A glutamate on an exposed loop sat at the heart of this site on the target, a bacterial PadR family transcriptional regulator. The starting antibody Fv wrapped its CDR-H2 around that residue, holding it through backbone hydrogen bonds and hydrophobic packing. All structures and binding outcomes here were computed predictions, and none was measured in an experiment.

Target sequence: MDNKVLRKLFLGFIQIHILHHAKEEEIYGTWMLEELREHGYEISAGTLYPILHSMEKDKLLDKKEVNVDGKIRKYYSITNKGESVLNEARAKAYELFKEIN

Starting Fv: VH: QVQLVQSGAEVKKPGASVKVSCKASGYDEGVFRMNWVRQAPRQGLEWMGMILFFFEKTRYAQKFKDRVTMTRDTSTSTVYMELSSLRSEDTAVYYCARGSDKTRSSRAFAYWGQGTLVTVSS VL: DIVMTQTPLSLSVTPGQPASISCRSSESVLDFFGRIRLYWYLHKPGQPPQLLIYLASKRASGVPDRFSGSGSGTDFTLKISRVEAEDVGVYYCMQSKQLTPTFGGGTKVEIK

In silico complex, binder last:
Amino acid sequence: MDNKVLRKLFLGFIQIHILHHAKEEEIYGTWMLEELREHGYEISAGTLYPILHSMEKDKLLDKKEVNVDGKIRKYYSITNKGESVLNEARAKAYELFKEIN
Amino acid sequence: QVQLVQSGAEVKKPGASVKVSCKASGYDEGVFRMNWVRQAPRQGLEWMGMILFFFEKTRYAQKFKDRVTMTRDTSTSTVYMELSSLRSEDTAVYYCARGSDKTRSSRAFAYWGQGTLVTVSS
Amino acid sequence: DIVMTQTPLSLSVTPGQPASISCRSSESVLDFFGRIRLYWYLHKPGQPPQLLIYLASKRASGVPDRFSGSGSGTDFTLKISRVEAEDVGVYYCMQSKQLTPTFGGGTKVEIK
């Protein structure tokens, strides 16, 4: 079912997933795709990679480009600003969960 | 396959420092968190800390926070664990360990180095 | 830190018989995303530790199907359906729900 409201909500949730994992790991695009798939998100690289780029431009993520086996791979880690956003998002998500359950 | 090869055994006196290396080789597209785990004689496994390889972010167990330093050298794919102010209780086998894609988490220690015996004796 | 308590401290098992090892955590090891951050390792004499079970119940690559993990909440079990001579060693559970992982005290498995 292609619901525009659910798509927008899921894209928001995906950014929280990204911040959470980027706090604990040095993440990269294909790794994050596989992680989101495990949580039931059907998201393409063409959608996810611009989100990662946008979050880096907004200073929520730091990026490093690394030569891995002859190819350049983009790794991301959370910034202090990203941690602040994650903490606020977590608090709001917890409040929402309590309200609707 | 990822292989982790550690530096050789060391004998140290109390108060000295030791720096153990762990070189990664082989291919794995996993997340590059390197952990250090030790085992003293007749004791269990004890996590010491970890380093994120590319951003060089570290987290240390509280017990070791004031004495341990973890660093890395990206050009040689090597991480280092340095333990200072050594005591006889630090006599142990020290392991580096990391995750793999197949576990889908860097928090599972799927790859282990061969271990480095550090002996602290007066 | 989450304290991990293993029982028994040691097992002496006749070859071919089952073995069961318990691990209890001082608090839930379920992460925010619903994964059970509980792991089992085997430390054989003269070898580095090896991963047996990840995420409570998933077998690592190359681990025989006689090994199984189960549990939820704070109570977890590793079972060996038929113990073989090569299974001798010390078994450790570990949690990684927190960024500071902690190990259980270990369970030594011996052949009778």

Numbering is sequential along each chain, not by an antibody scheme. Binder residues are labelled heavy or light, while unlabelled ones, like that central Glu26, are the target's. Each step made one change to the baseline, the best design up to that point.

## Step 1: Isoleucine at heavy 55

Isoleucine in place of heavy Phe55 was predicted to be very harmful. The CDR-H2 ring had lain between Glu26 and the strands carrying Asp62 to Lys64 and Tyr75 to Ser77. With isoleucine, the complex could not be placed reliably. A smaller, branched side chain probably could not cover that broad surface, and phenylalanine stayed.

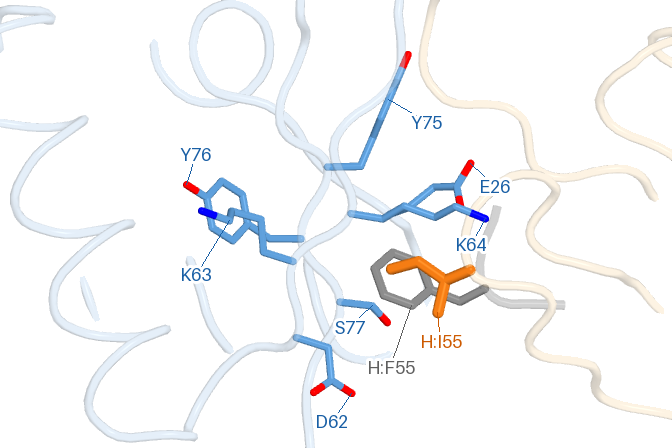
Isoleucine (orange) in place of heavy Phe55 (gray), with target residues including Glu26, Lys64 and Tyr75 in blue. Throughout, dashed lines are the polar contacts of just the one model drawn; the text goes by what most predictions agree on, which may be fewer bonds.

## Step 2: Tyrosine at heavy 54

Tyrosine in place of heavy Phe54 came out ahead in the prediction and entered the baseline. Either ring rested against Glu26, Val66 and Tyr75, with the backbone bonded to Glu26 and Lys64. The hydroxyl found no partner of its own. Elsewhere, heavy Glu29 gained a hydrogen bond to Tyr28, but the local contacts did not explain the improvement.

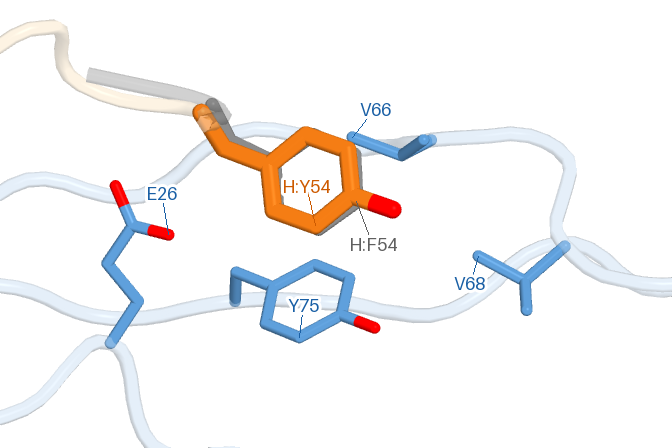
Tyrosine in place of heavy Phe54, beside Glu26, Val66, Val68 and Tyr75.

## Step 3: Phenylalanine at heavy 29

Phenylalanine in place of heavy Glu29 brought a large predicted loss and was dropped. The CDR-H1 glutamate had hydrogen-bonded to Tyr28 and formed a salt bridge with Arg73, whereas the ring only grazed Glu26. Heavy Asp28 took over the bridge, apparently without making up the difference, and heavy Phe53 lost its backbone bond to Glu26.

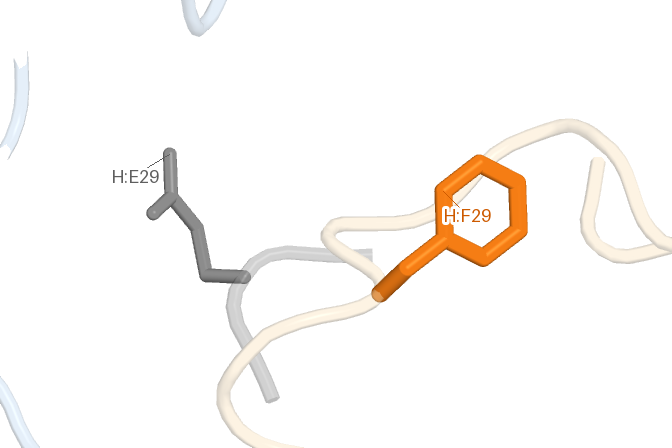
Phenylalanine in place of heavy Glu29, with the old binder overlaid on the new pose and no target residue near enough to draw.

## Step 4: Lysine at light 35

Lysine in place of light Arg35 was predicted to be harmless but no better, so arginine remained. This CDR-L1 position traded a salt bridge with Glu35 for one with Glu38, about a helical turn away. Either positive side chain seemed to suit that acidic patch.

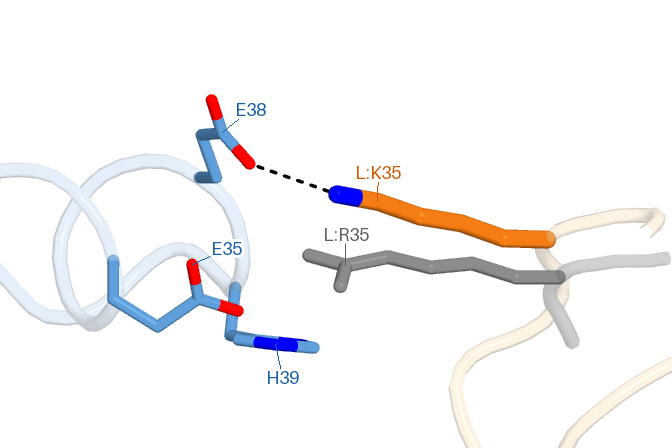
Lysine in place of light Arg35, near Glu35, Glu38 and His39.

## Step 5: Aspartate at heavy 52

Aspartate in place of heavy Leu52 was predicted to diminish binding sharply. The CDR-H2 leucine had leaned on Glu25 and Glu26, and the variant had no dependable docked position. Charge repulsion may have compounded the loss of packing, and the baseline stood.

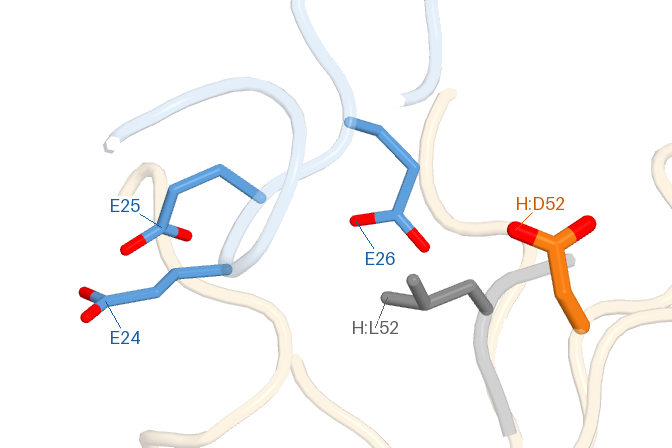
Aspartate in place of heavy Leu52, beside Glu24, Glu25 and Glu26.

## Step 6: Asparagine at heavy 52

With asparagine in place of heavy Leu52, the design came out far behind in the prediction and was set aside. Again no trustworthy arrangement emerged. Since asparagine is neutral, repulsion alone could not account for both results.

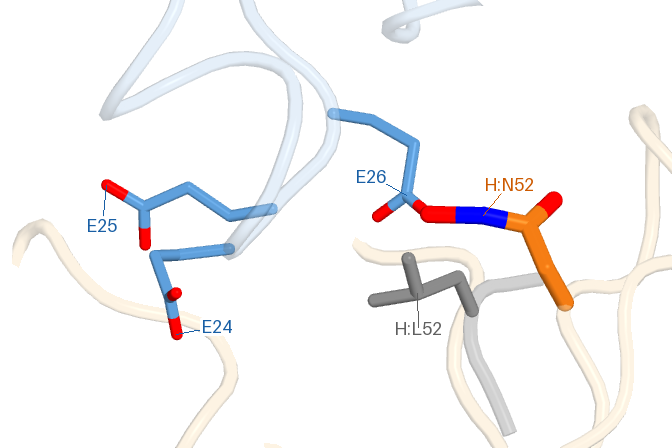
Asparagine in place of heavy Leu52, beside Glu24, Glu25 and Glu26.

## Step 7: Lysine at heavy 52

Lysine in place of heavy Leu52 was also a large predicted loss, with the docking left uncertain. Even a charge complementary to the glutamates could not substitute. Together, the variants suggested that leucine's nonpolar shape was what mattered, and it was retained.

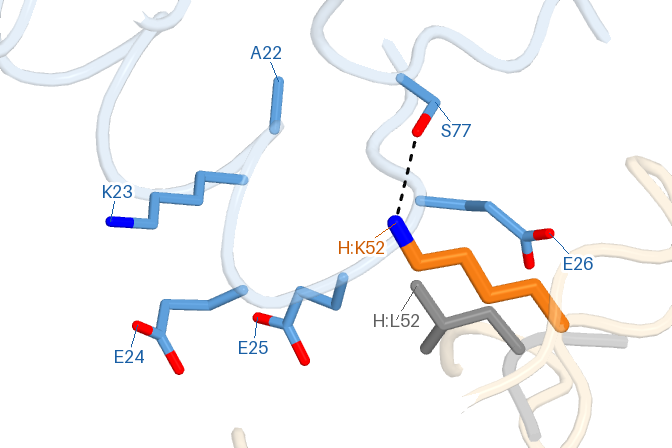
Lysine in place of heavy Leu52, with Ala22 through Glu26 and Ser77.

## Step 8: Threonine at heavy 53

Threonine in place of heavy Phe53 was predicted to be very harmful and was not kept. The backbone bond to Glu26, this position's only target contact, survived. In CDR-H1, however, the hydrogen bonds from heavy Tyr27 to Arg73 and heavy Glu29 to Tyr28 disappeared, while heavy Glu29 gained a backbone bond to Arg73. The ring may have braced that neighbouring loop.

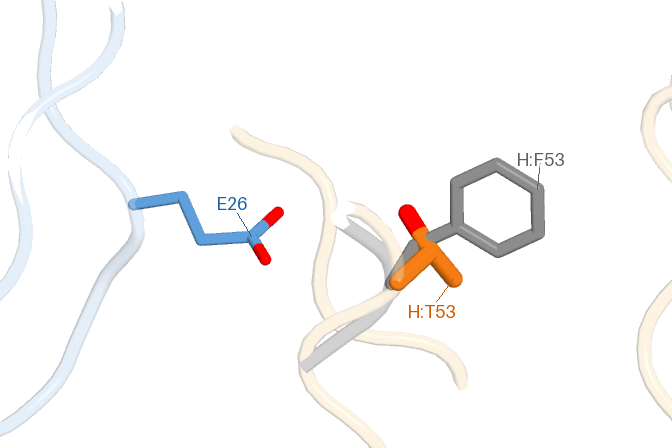
Threonine in place of heavy Phe53, next to Glu26.

## Step 9: Tyrosine at heavy 31

Tyrosine in place of heavy Val31 came out behind in the prediction, leaving the baseline unchanged. The CDR-H1 valine had touched both Glu25 and Trp31. Tyrosine added a hydrogen bond to Glu25 but gave up Trp31, and the same CDR-H1 bonds broke as in step 8. It was probably too bulky for valine's niche.

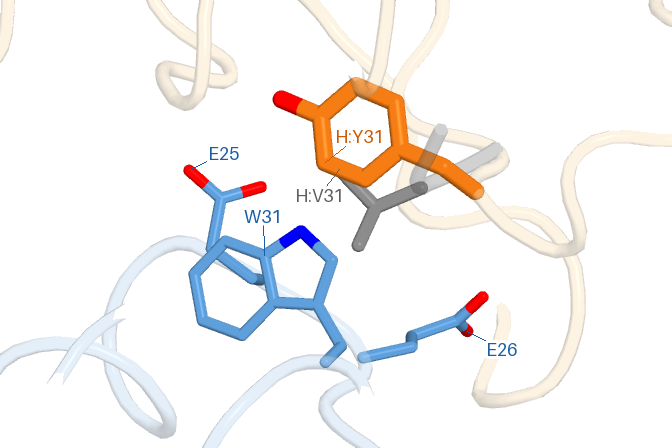
Tyrosine in place of heavy Val31, with Glu25, Glu26 and Trp31.

## Step 10: Valine at heavy 57

Valine in place of heavy Lys57 was predicted to diminish binding greatly, so lysine stayed. It had reached from CDR-H2 to hydrogen-bond with Ser77 and the backbone of Ile78. Valine, short and lacking a side-chain donor, made no lasting contact.

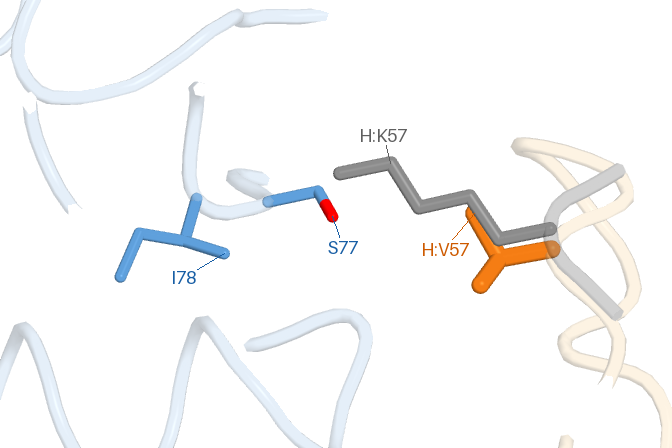
Valine in place of heavy Lys57, with Ser77 and Ile78.

## Step 11: Tyrosine at heavy 55

Tyrosine in place of heavy Phe55 gave a large predicted loss and was discarded. It gained hydrogen bonds to the backbone of Asp62 and Lys64 but surrendered packing against Lys63, Tyr75 and Tyr76. The salt bridge from heavy Arg33 to Glu25 also went. Taken with isoleucine, this pointed to a close fit around phenylalanine that even a hydroxyl disturbed.

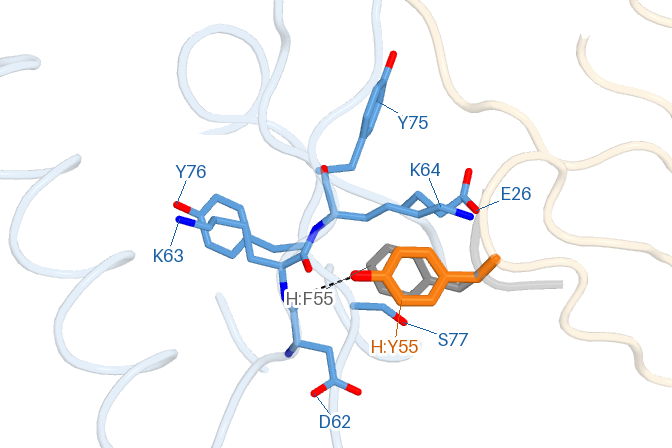
Tyrosine in place of heavy Phe55, among Glu26, Asp62 to Lys64 and Tyr75 to Ser77.

## Step 12: Alanine at heavy 31

Alanine in place of heavy Val31 was predicted to be harmful, and valine was kept. Alanine still touched Glu25 but fell short of Trp31. Both the larger and the smaller replacement had thus lost the tryptophan, suggesting that valine's size fitted the gap.

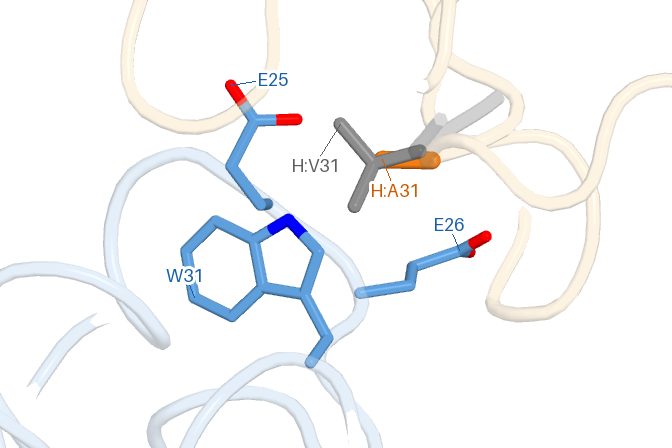
Alanine in place of heavy Val31, with Glu25, Glu26 and Trp31.

## Step 13: Histidine at heavy 53

Histidine in place of heavy Phe53 came out far behind in the prediction and went no further. The backbone still held Glu26, but CDR-H1 rearranged much as it had with threonine, and heavy Val31 slipped off Glu25. A smaller, polar ring apparently could not do phenylalanine's job.

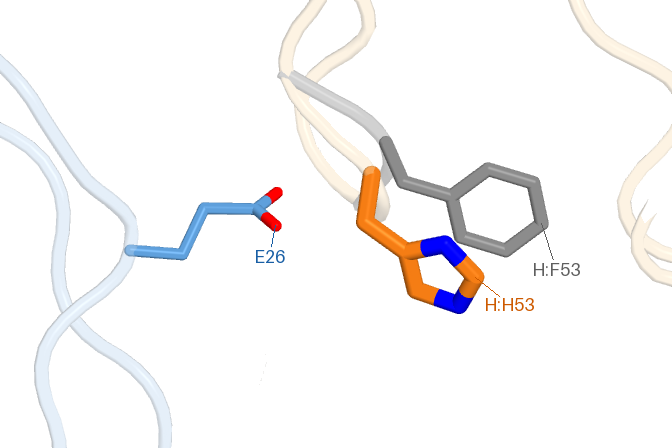
Histidine in place of heavy Phe53, next to Glu26.

## Step 14: Arginine at heavy 53

Arginine in place of heavy Phe53 was a predicted loss, though a milder one, and the baseline held. The Glu26 bond persisted, the same CDR-H1 bonds broke, and heavy Leu52 left Glu25. Arginine's long side chain perhaps replaced some of the ring's bulk.

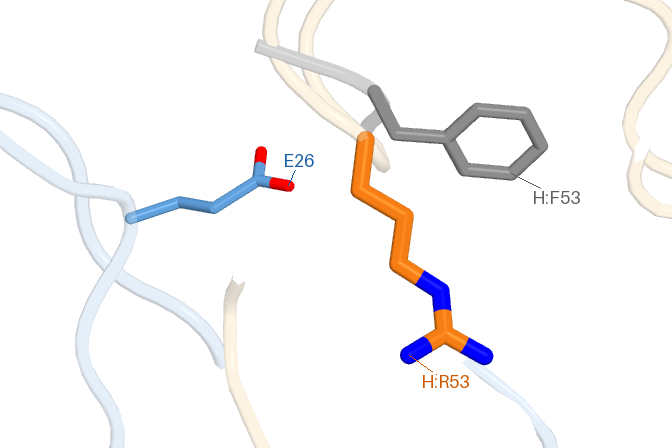
Arginine in place of heavy Phe53, next to Glu26.

## Step 15: Asparagine at heavy 104

Asparagine in place of heavy Arg104 left predicted binding about level and was not adopted. The CDR-H3 arginine had bridged to Glu38, while asparagine found no stable partner, so that bridge seemed dispensable. The bond from heavy Glu29 to Tyr28 vanished here too, a caution against blaming earlier losses on that bond alone.

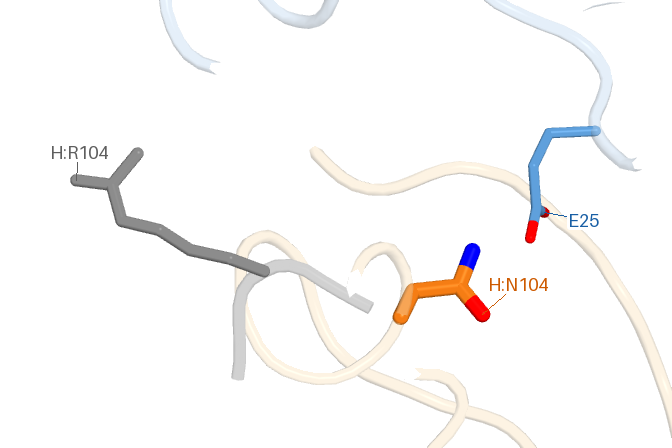
Asparagine in place of heavy Arg104, near Glu25, with the old binder overlaid on the new pose.

## Step 16: Threonine at heavy 28

Threonine in place of heavy Asp28 was predicted to boost binding and was carried forward. The CDR-H1 aspartate had made no persistent contact, whereas threonine settled against Asp69, plausibly because like charges no longer kept the loops apart. The backbone bond to Tyr28 passed from heavy Glu29 to heavy Gly30, and heavy Arg104 gained a salt bridge with Glu35.

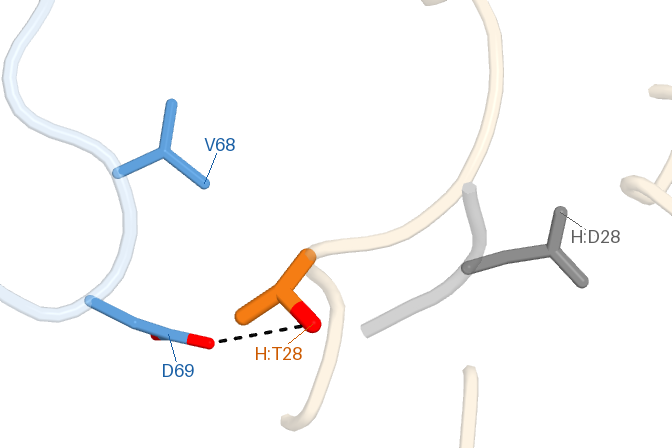
Threonine in place of heavy Asp28, near Val68 and Asp69, with the old binder overlaid on the new pose.

## The resulting design

The best design carried tyrosine in place of heavy Phe54 and threonine in place of heavy Asp28. It came out far ahead of the start in the prediction, with moderate confidence in its modelled interface.

Final Fv: VH: QVQLVQSGAEVKKPGASVKVSCKASGYTEGVFRMNWVRQAPRQGLEWMGMILFYFEKTRYAQKFKDRVTMTRDTSTSTVYMELSSLRSEDTAVYYCARGSDKTRSSRAFAYWGQGTLVTVSS VL: DIVMTQTPLSLSVTPGQPASISCRSSESVLDFFGRIRLYWYLHKPGQPPQLLIYLASKRASGVPDRFSGSGSGTDFTLKISRVEAEDVGVYYCMQSKQLTPTFGGGTKVEIK

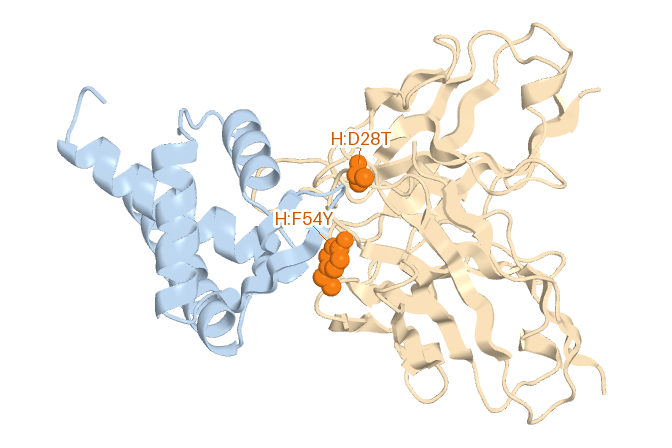
The final complex, with the target pale blue, the binder pale orange, and heavy Thr28 and heavy Tyr54 as orange spheres.

## What the target wanted

The predictions favored a closely fitted CDR-H2 around Glu26 and the adjoining strands. That meant leucine at heavy 52, phenylalanine at heavy 53 and 55, tyrosine at heavy 54, and a long hydrogen-bond donor, lysine, at heavy 57. In CDR-H1 they preferred neutral threonine at heavy 28 beside Asp69, glutamate over phenylalanine at heavy 29, and valine at heavy 31 against Trp31. Contacts with the acidic helix were more forgiving, tolerating lysine at light 35 or asparagine at heavy 104.

The changes to avoid were polar or charged side chains at heavy 52, replacing the ring at heavy 53 or 55, resizing heavy 31 and shortening heavy 57. Acidic as this site was, neither added positive charge nor new hydrogen bonds made up for lost packing in the predictions.